The target was a BolA/IbaG family iron-sulfur metabolism protein from Pseudomonadota.

Target sequence: MIADEMQERLRELQPSRLEIIDESEGHRGHGGWREGGETHFRIVIASPQFAGLGRVAQHRLVHRTLGDIVPRIHALALELAES

Starting antibody Fv, numbered sequentially along each chain: VH: QVQLQESGPGLVKPSETLSLTCTVSGGSSSVGSSNWGWIRQPPGKGLEWIGSIDHSGSTSYNPSLKSRVTISVDTSKNQFSLKMNSMTAADTAVYYCARLFRVEDPDLGEILDVYFDYWGQGTLVTVSS VL: QSALTQPPSVSGAPGQRVAISCTGSSADIVADNFVHWYQQLPRTAPKLLIYGDDQRFSGVPDRFSGSQSGTSASLVITGLQPEDEADYFCQSYESDRRRAVFGTGTKVTVL

Folding the sequences together gives this model.
Amino acid sequence: MIADEMQERLRELQPSRLEIIDESEGHRGHGGWREGGETHFRIVIASPQFAGLGRVAQHRLVHRTLGDIVPRIHALALELAES
Amino acid sequence: QVQLQESGPGLVKPSETLSLTCTVSGGSSSVGSSNWGWIRQPPGKGLEWIGSIDHSGSTSYNPSLKSRVTISVDTSKNQFSLKMNSMTAADTAVYYCARLFRVEDPDLGEILDVYFDYWGQGTLVTVSS
Amino acid sequence: QSALTQPPSVSGAPGQRVAISCTGSSADIVADNFVHWYQQLPRTAPKLLIYGDDQRFSGVPDRFSGSQSGTSASLVITGLQPEDEADYFCQSYESDRRRAVFGTGTKVTVL
Repeated sequence: MIADEMQERLRELQPSRLEIIDESEGHRGHGGWREGGETHFRIVIASPQFAGLGRVAQHRLVHRTLGDIVPRIHALALELAES
Repeated sequence: QVQLQESGPGLVKPSETLSLTCTVSGGSSSVGSSNWGWIRQPPGKGLEWIGSIDHSGSTSYNPSLKSRVTISVDTSKNQFSLKMNSMTAADTAVYYCARLFRVEDPDLGEILDVYFDYWGQGTLVTVSS
Repeated sequence: QSALTQPPSVSGAPGQRVAISCTGSSADIVADNFVHWYQQLPRTAPKLLIYGDDQRFSGVPDRFSGSQSGTSASLVITGLQPEDEADYFCQSYESDRRRAVFGTGTKVTVL
């Protein structure tokens, strides 16, 4: 599952809160839908590593931490907090 | 792998409306589950974003073209489309459809980033009297 | 016209390093936004090389790298190969203006 891979990678940020939601469910039942969906994710993450970073820099850190997972999905929504 | 294919007329008369369609195929691709865009390139020149449509049906358009452009989706045919009114010779270009990746910040209600991960092969549209 | 300026051309011999800059006409276009890079081989569609300033897209060789610093972004090709001869475009999204913007384009010539 892509969400499990995301969780494994995001441990690197030592999160105090981590929630990964596959939001692809709204597309279930379309001819293009596949088992698990796995195209649209919302990530709720609180990490002390965001401290001192501006909003774009926080997004950059998450994208770099996810690495080669990002090309395998279609959209990402990030809810970011320091703690 | 997702595949995108543009179709439509290669020749349009001045003042007429261009209508292009992008057919989405390959893998588990569904037009209603992704975000899509149109980009053009005049011969020998750079790339210009025309507009995009998201999975909720919301559109965004290049301000310089906004008054002339409509992008729409037809989920029954797995297609999305571009209409551009009042064509002139300056609109002669290769037109590309593309899938886009979208990054959101829901706390602010903002889209922070968009880029184009898969492109169609392009179709030349010439505007000539 | 485009808010992202690139040099019109750069060249290098096989095996050498070339760098392509992408500079915003406004200081905040590159500094406050992600920059992405596309390769366009002759008579083909662009394809994504680098997204999110410095992340290689699927299948892109590690001789392609991106970076962002201040008001400028850079694409670097090391170990230049004949097949790298192409046009390269940067692209950003201006979140406050809700628009995608492409750079002016750079032709890479392999000598």

All structures and binding effects described here were computed rather than measured.

The first variant was VH D107G+L112F+Y115G. D107 sat near the like-charged target E79, L112 rested against target H59, and Y115 grazed target V70. The predicted effect was negative. F112 still met H59, but neither glycine held a contact, and VL Y51 lost its packing against V70. Added loop flexibility may have outweighed any relief of repulsion. The starting design remained the parent sequence.

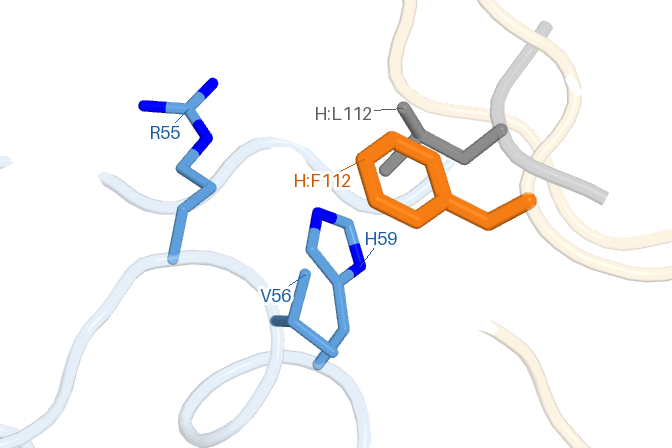
VH L112F is shown with the old side chain gray, the new one orange, and target R55, V56 and H59 blue. Only one of the repeated predictions is pictured each time, with dashes for its possible hydrogen bonds; some don't hold up in repeat predictions, and the text doesn't count them.

VH G32F+F101R+E104M altered a glycine that brushed target H27, a phenylalanine nestled against target V70 and I73 through L76, and a glutamate whose backbone paired with target L76 and L78. Predicted affinity decreased sharply. The antibody could not be placed reliably, so its new contacts were unknown. Putting a charge into F101's largely nonpolar site was a plausible cause.

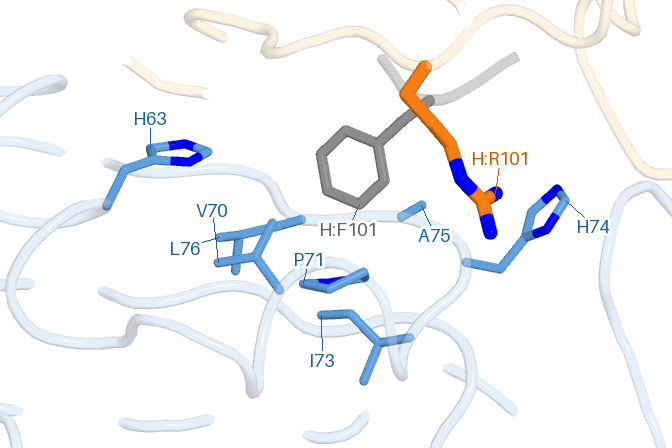
VH F101R is shown with target V70, I73, H74, A75 and L76.

In VH S30R+V103L+L112I, the old residues lay against target G32 (marginally), H63 and H59, respectively. These changes were expected to help greatly, and the variant became the parent sequence. L103 reached target L76 and L78, I112 stayed against H59, and R30 had no stable partner. A better hydrophobic fit to the target strand probably contributed, although no change was tested alone.

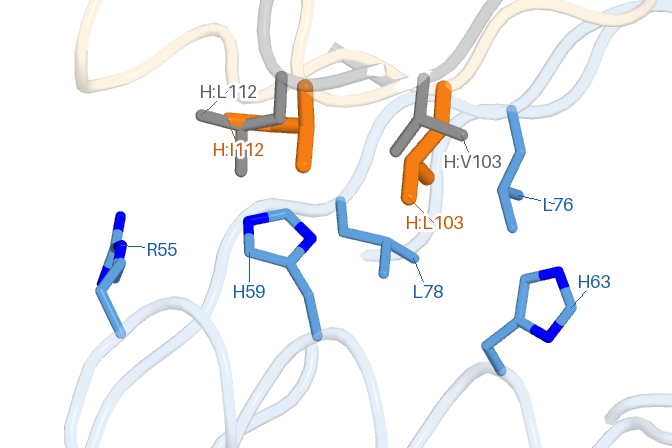
VH V103L+L112I is shown with target H59, H63, L76 and L78.

Next came VH L108Q with VL F57L. L108 skimmed target R55, while F57 lay against target P71. The pair was expected to hurt and was dropped. Q108 packed against R55 and L57 still met P71, but VH D105 lost its hydrogen bond to target H59. Aromatic rings stack well on proline, so leucine may have been a poorer partner.

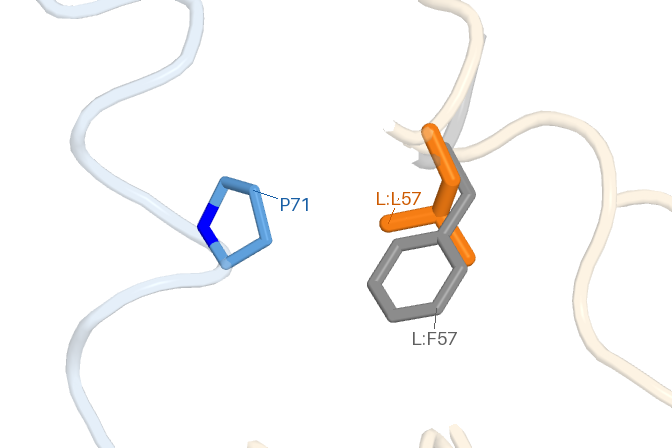
VL F57L is shown with target P71.

VH R30G+D105Y+P106E followed. R30 had no steady partner, D105 formed a salt bridge with target R55 and a hydrogen bond with H59, and P106 rested on target A77 and E79. The predicted effect was strongly negative. Y105 packed against target H59 and L78 without either polar bond, and E106 made only glancing contacts. Losing the charge pair while bringing an acid near E79 was a likely cost.

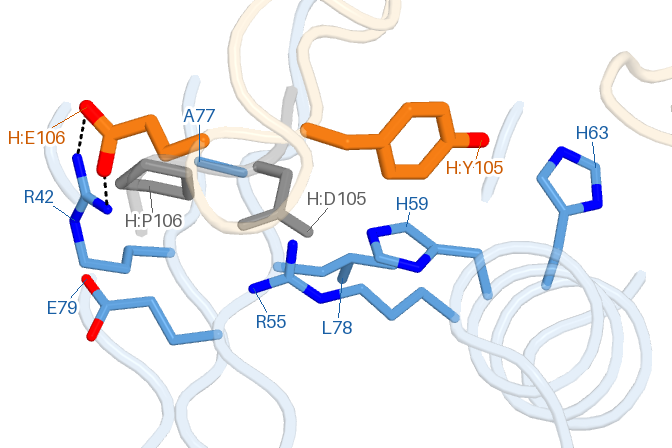
VH D105Y+P106E is shown with target R55, H59, A77, L78 and E79.

Another variant combined VH S28G+H55Y with VL Q55M. H55 hydrogen-bonded to target H40, while S28 brushed target E35 and Q55 brushed target R64 and G67. Predicted affinity decreased. Y55 lay against target E25 and H40 without the hydrogen bond, and M55 met G67. Target R55 traded salt bridges with VH D105 and D107 for one with VH E110. The added packing apparently did not repay the polar losses.

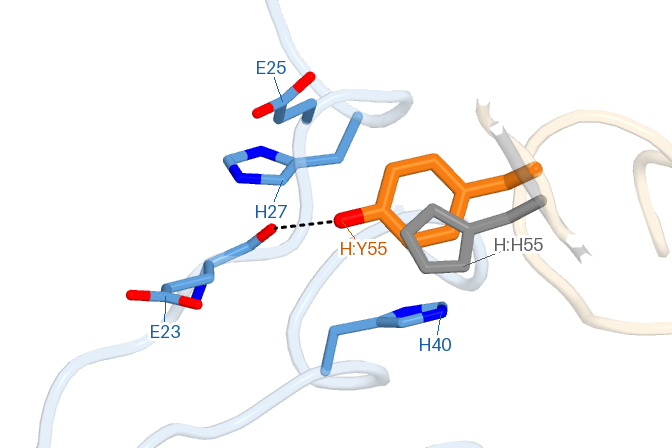
VH H55Y is shown with target E25 and H40.

In VH R99S+E104V+L108Q, the arginine had hydrogen-bonded to target H74, the glutamate had paired with the target strand, and the leucine had grazed target R55. This combination was expected to hurt badly. V104 kept the backbone pairing, but S99 and Q108 held no contacts, and hydrogen bonds from VH S33, H55 and D105 disappeared. This suggested that R99 supported a wider polar network.

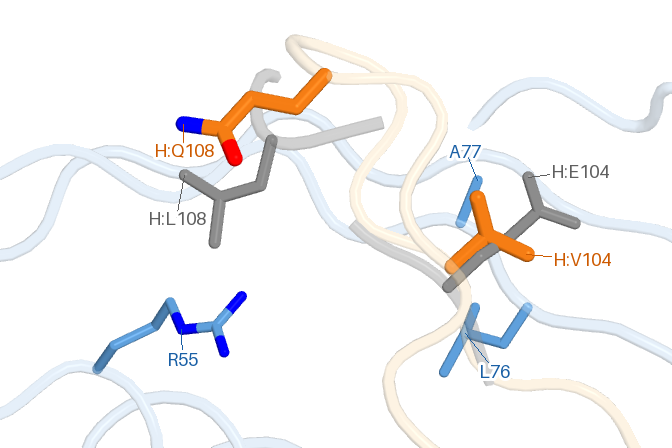
VH E104V+L108Q is shown with target R55, L76 and A77.

VL V30A+N33Y replaced two residues whose backbones hydrogen-bonded to target R60. Predicted affinity increased, and both changes entered the parent sequence. Those bonds survived, though the one from VL A31 was lost. Elsewhere, VH R30 gained a salt bridge with target E35, and VH P106 and L108 settled against target L78 and R55. The local contacts did not explain the gain, which may have reflected a shift in how the antibody sat.

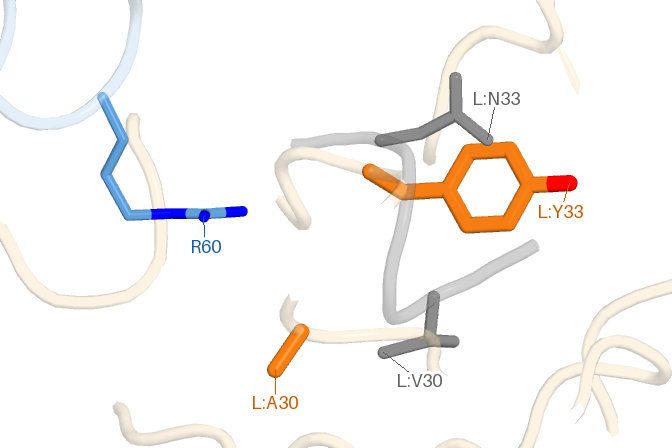
VL V30A+N33Y is shown with target R60.

VH E104S+I112L+Y115W changed residues that packed against target A77, H59 and V70, respectively. Its predicted effect was negative. S104 kept the backbone bonds but left A77, L112 still met H59, and W115 reached target H63 as well as V70. VL F34 lost its own H63 contact, so the larger ring may have crowded a neighbor.

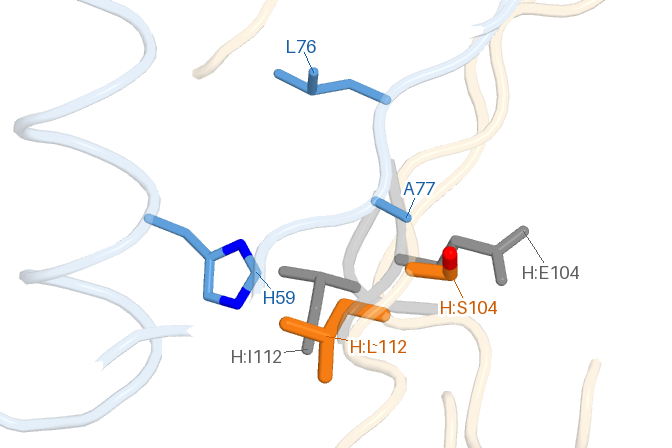
VH E104S+I112L is shown with target H59, L76 and A77.

VH S56R+P106A replaced a serine with no lasting contact and a proline lying along target A77, L78 and E79. Predicted affinity was essentially unchanged, and the parent sequence was kept. R56 found no partner. A106 retained A77 and E79 and formed a backbone hydrogen bond with L78, which perhaps offset the missing ring.

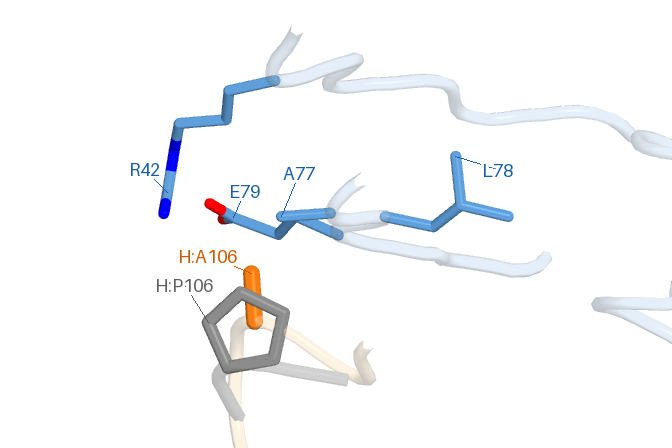
VH P106A is shown with target A77, L78 and E79.

VH L103I+Y115F was then paired with VL D53Y. L103 touched target H59, L76 and L78, Y115 touched target V70, and D53 formed salt bridges with target R60 and R64. Predicted affinity decreased steeply. I103 met target H63 instead, as the original valine had, F115 scarcely reached V70, and Y53 only packed against R60. Both a poorly fitting beta-branched side chain and the lost charge were plausible causes.

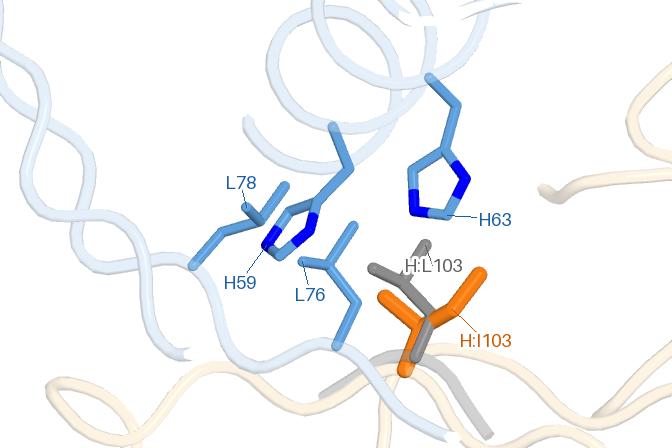
VH L103I is shown with target H59, H63, L76 and L78.

VH I112Q with VL D32W altered an isoleucine resting on target H59 and an aspartate at the edge of target V56. The changes were expected to hurt. Both new residues made only faint contact, and although VL Y33 gained V56 and H59, VH L103 lost H59. A polar side chain at 112 probably supported this packing less well.

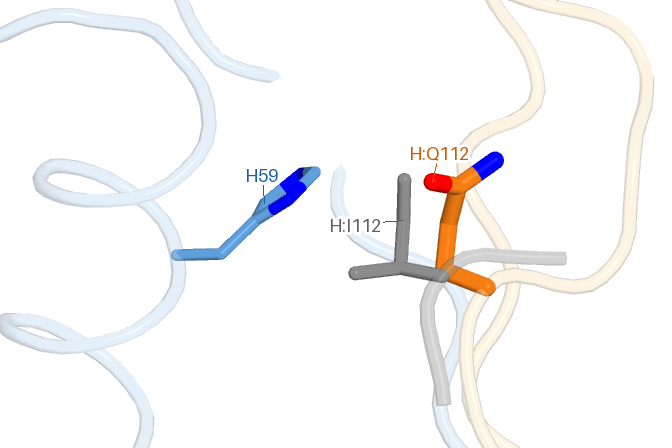
VH I112Q is shown with target H59.

The next variant joined VH S34D to VL A30S+Y51F. S34 hydrogen-bonded to target H74, the A30 backbone to target R60, and Y51 to the backbone of target G67. The predicted effect was neutral, leaving the parent sequence in place. D34 added a bond to target H40, S30 let go of R60, and F51 lost the G67 bond while gaining target V70. Gains and losses seemed to cancel.

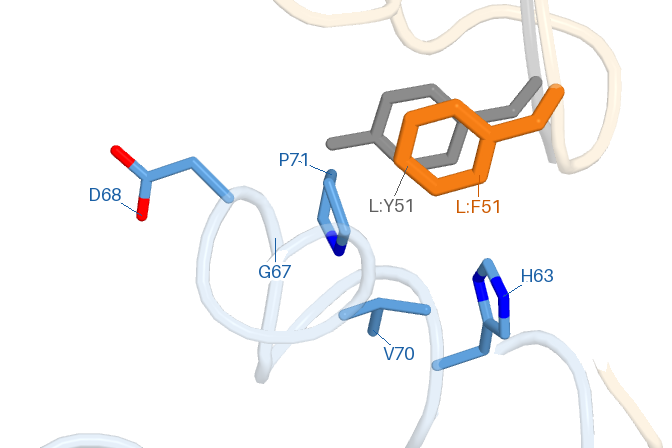
VL Y51F is shown with target H63, G67, V70 and P71.

In VH L100K+E104S+E110I, L100 had grazed target H74, E104 had paired with the target strand and touched A77, and E110 had lacked a steady partner. The predicted effect was positive, making this the parent sequence. S104 kept the backbone bonds, while K100 and I110 added no contacts. VH R30 and R102 gained packing against target E35 and A75. The benefit may have come indirectly through loop shape or charge, and E104S had also appeared in an unfavorable variant.

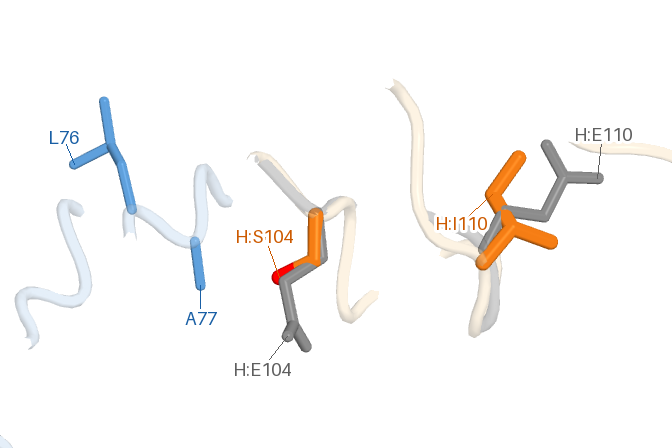
VH E104S+E110I is shown with target L76 and A77.

VH S104I was tried with VL D32L+F57V. S104 paired with target L76 and L78, D32 skimmed target V56, and F57 rested on target P71. Together the changes were expected to hurt considerably. I104 kept the pairing and touched target A77, but L32 and V57 held no contacts. Losing the ring against P71 was a likely contributor, consistent with the variant containing F57L.

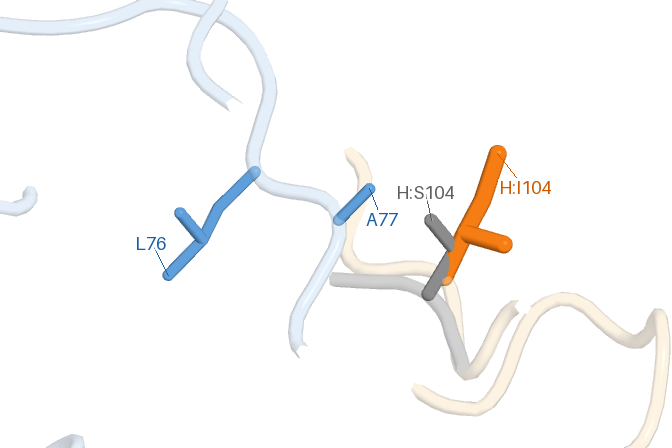
VH S104I is shown with target L76 and A77.

VH R30K+D105L replaced the salt-bridge partners of target E35 and R55. Predicted affinity decreased greatly. K30 hardly reached E35, and L105 packed against target R55, H59 and L78 with no salt bridge or hydrogen bond. As with tyrosine at 105, extra packing appeared to be a poor substitute for the carboxylate.

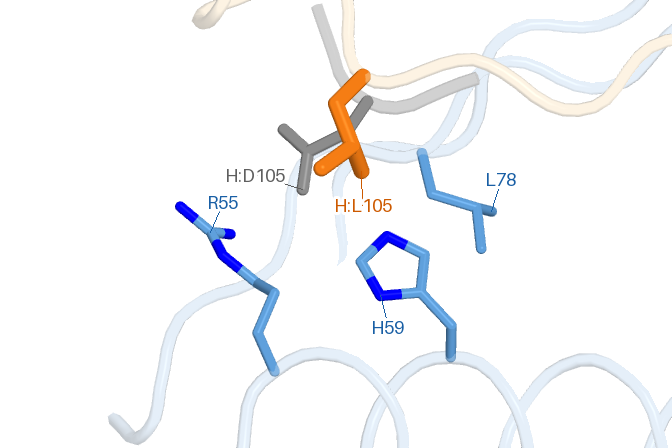
VH D105L is shown with target R55, H59 and L78.

The best design carried VH S30R+L100K+V103L+E104S+E110I+L112I and VL V30A+N33Y. Its interface was modelled with confidence, and its predicted binding was far better than that of the start.

Final sequence: VH: QVQLQESGPGLVKPSETLSLTCTVSGGSSRVGSSNWGWIRQPPGKGLEWIGSIDHSGSTSYNPSLKSRVTISVDTSKNQFSLKMNSMTAADTAVYYCARKFRLSDPDLGIIIDVYFDYWGQGTLVTVSS VL: QSALTQPPSVSGAPGQRVAISCTGSSADIAADYFVHWYQQLPRTAPKLLIYGDDQRFSGVPDRFSGSQSGTSASLVITGLQPEDEADYFCQSYESDRRRAVFGTGTKVTVL

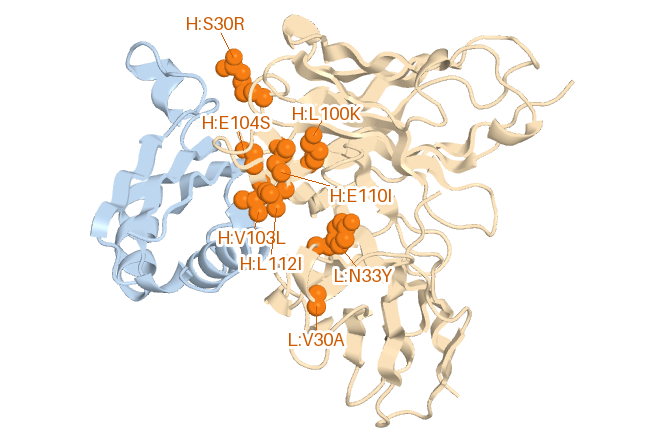
The final complex is shown with the target pale blue, the antibody pale orange, and side chains that differ from the start as orange spheres.

Overall, the predictions favored a VH CDR3 that paired its backbone with target H74, L76 and L78 and laid nonpolar side chains nearby: phenylalanine at 101, leucine at 103 and isoleucine at 112. VH 104 bonded through its backbone, so serine sufficed. The basic target helix was best matched by acids, with VH D105 facing R55 and VL D53 and D54 facing R60 and R64. Target H74 and H40 suited hydrogen-bonding partners such as VH R99 and H55, target E35 suited VH R30, and target V70 and P71 suited aromatic rings at VH 115, VL 51 and VL 57.

The predictions disfavored variants that traded those acids for bulk, put charged or polar side chains at VH 101 or 112, used a beta-branched residue at VH 103, or removed the ring at VL 57. Because changes always came in groups, each single-position preference remained an inference.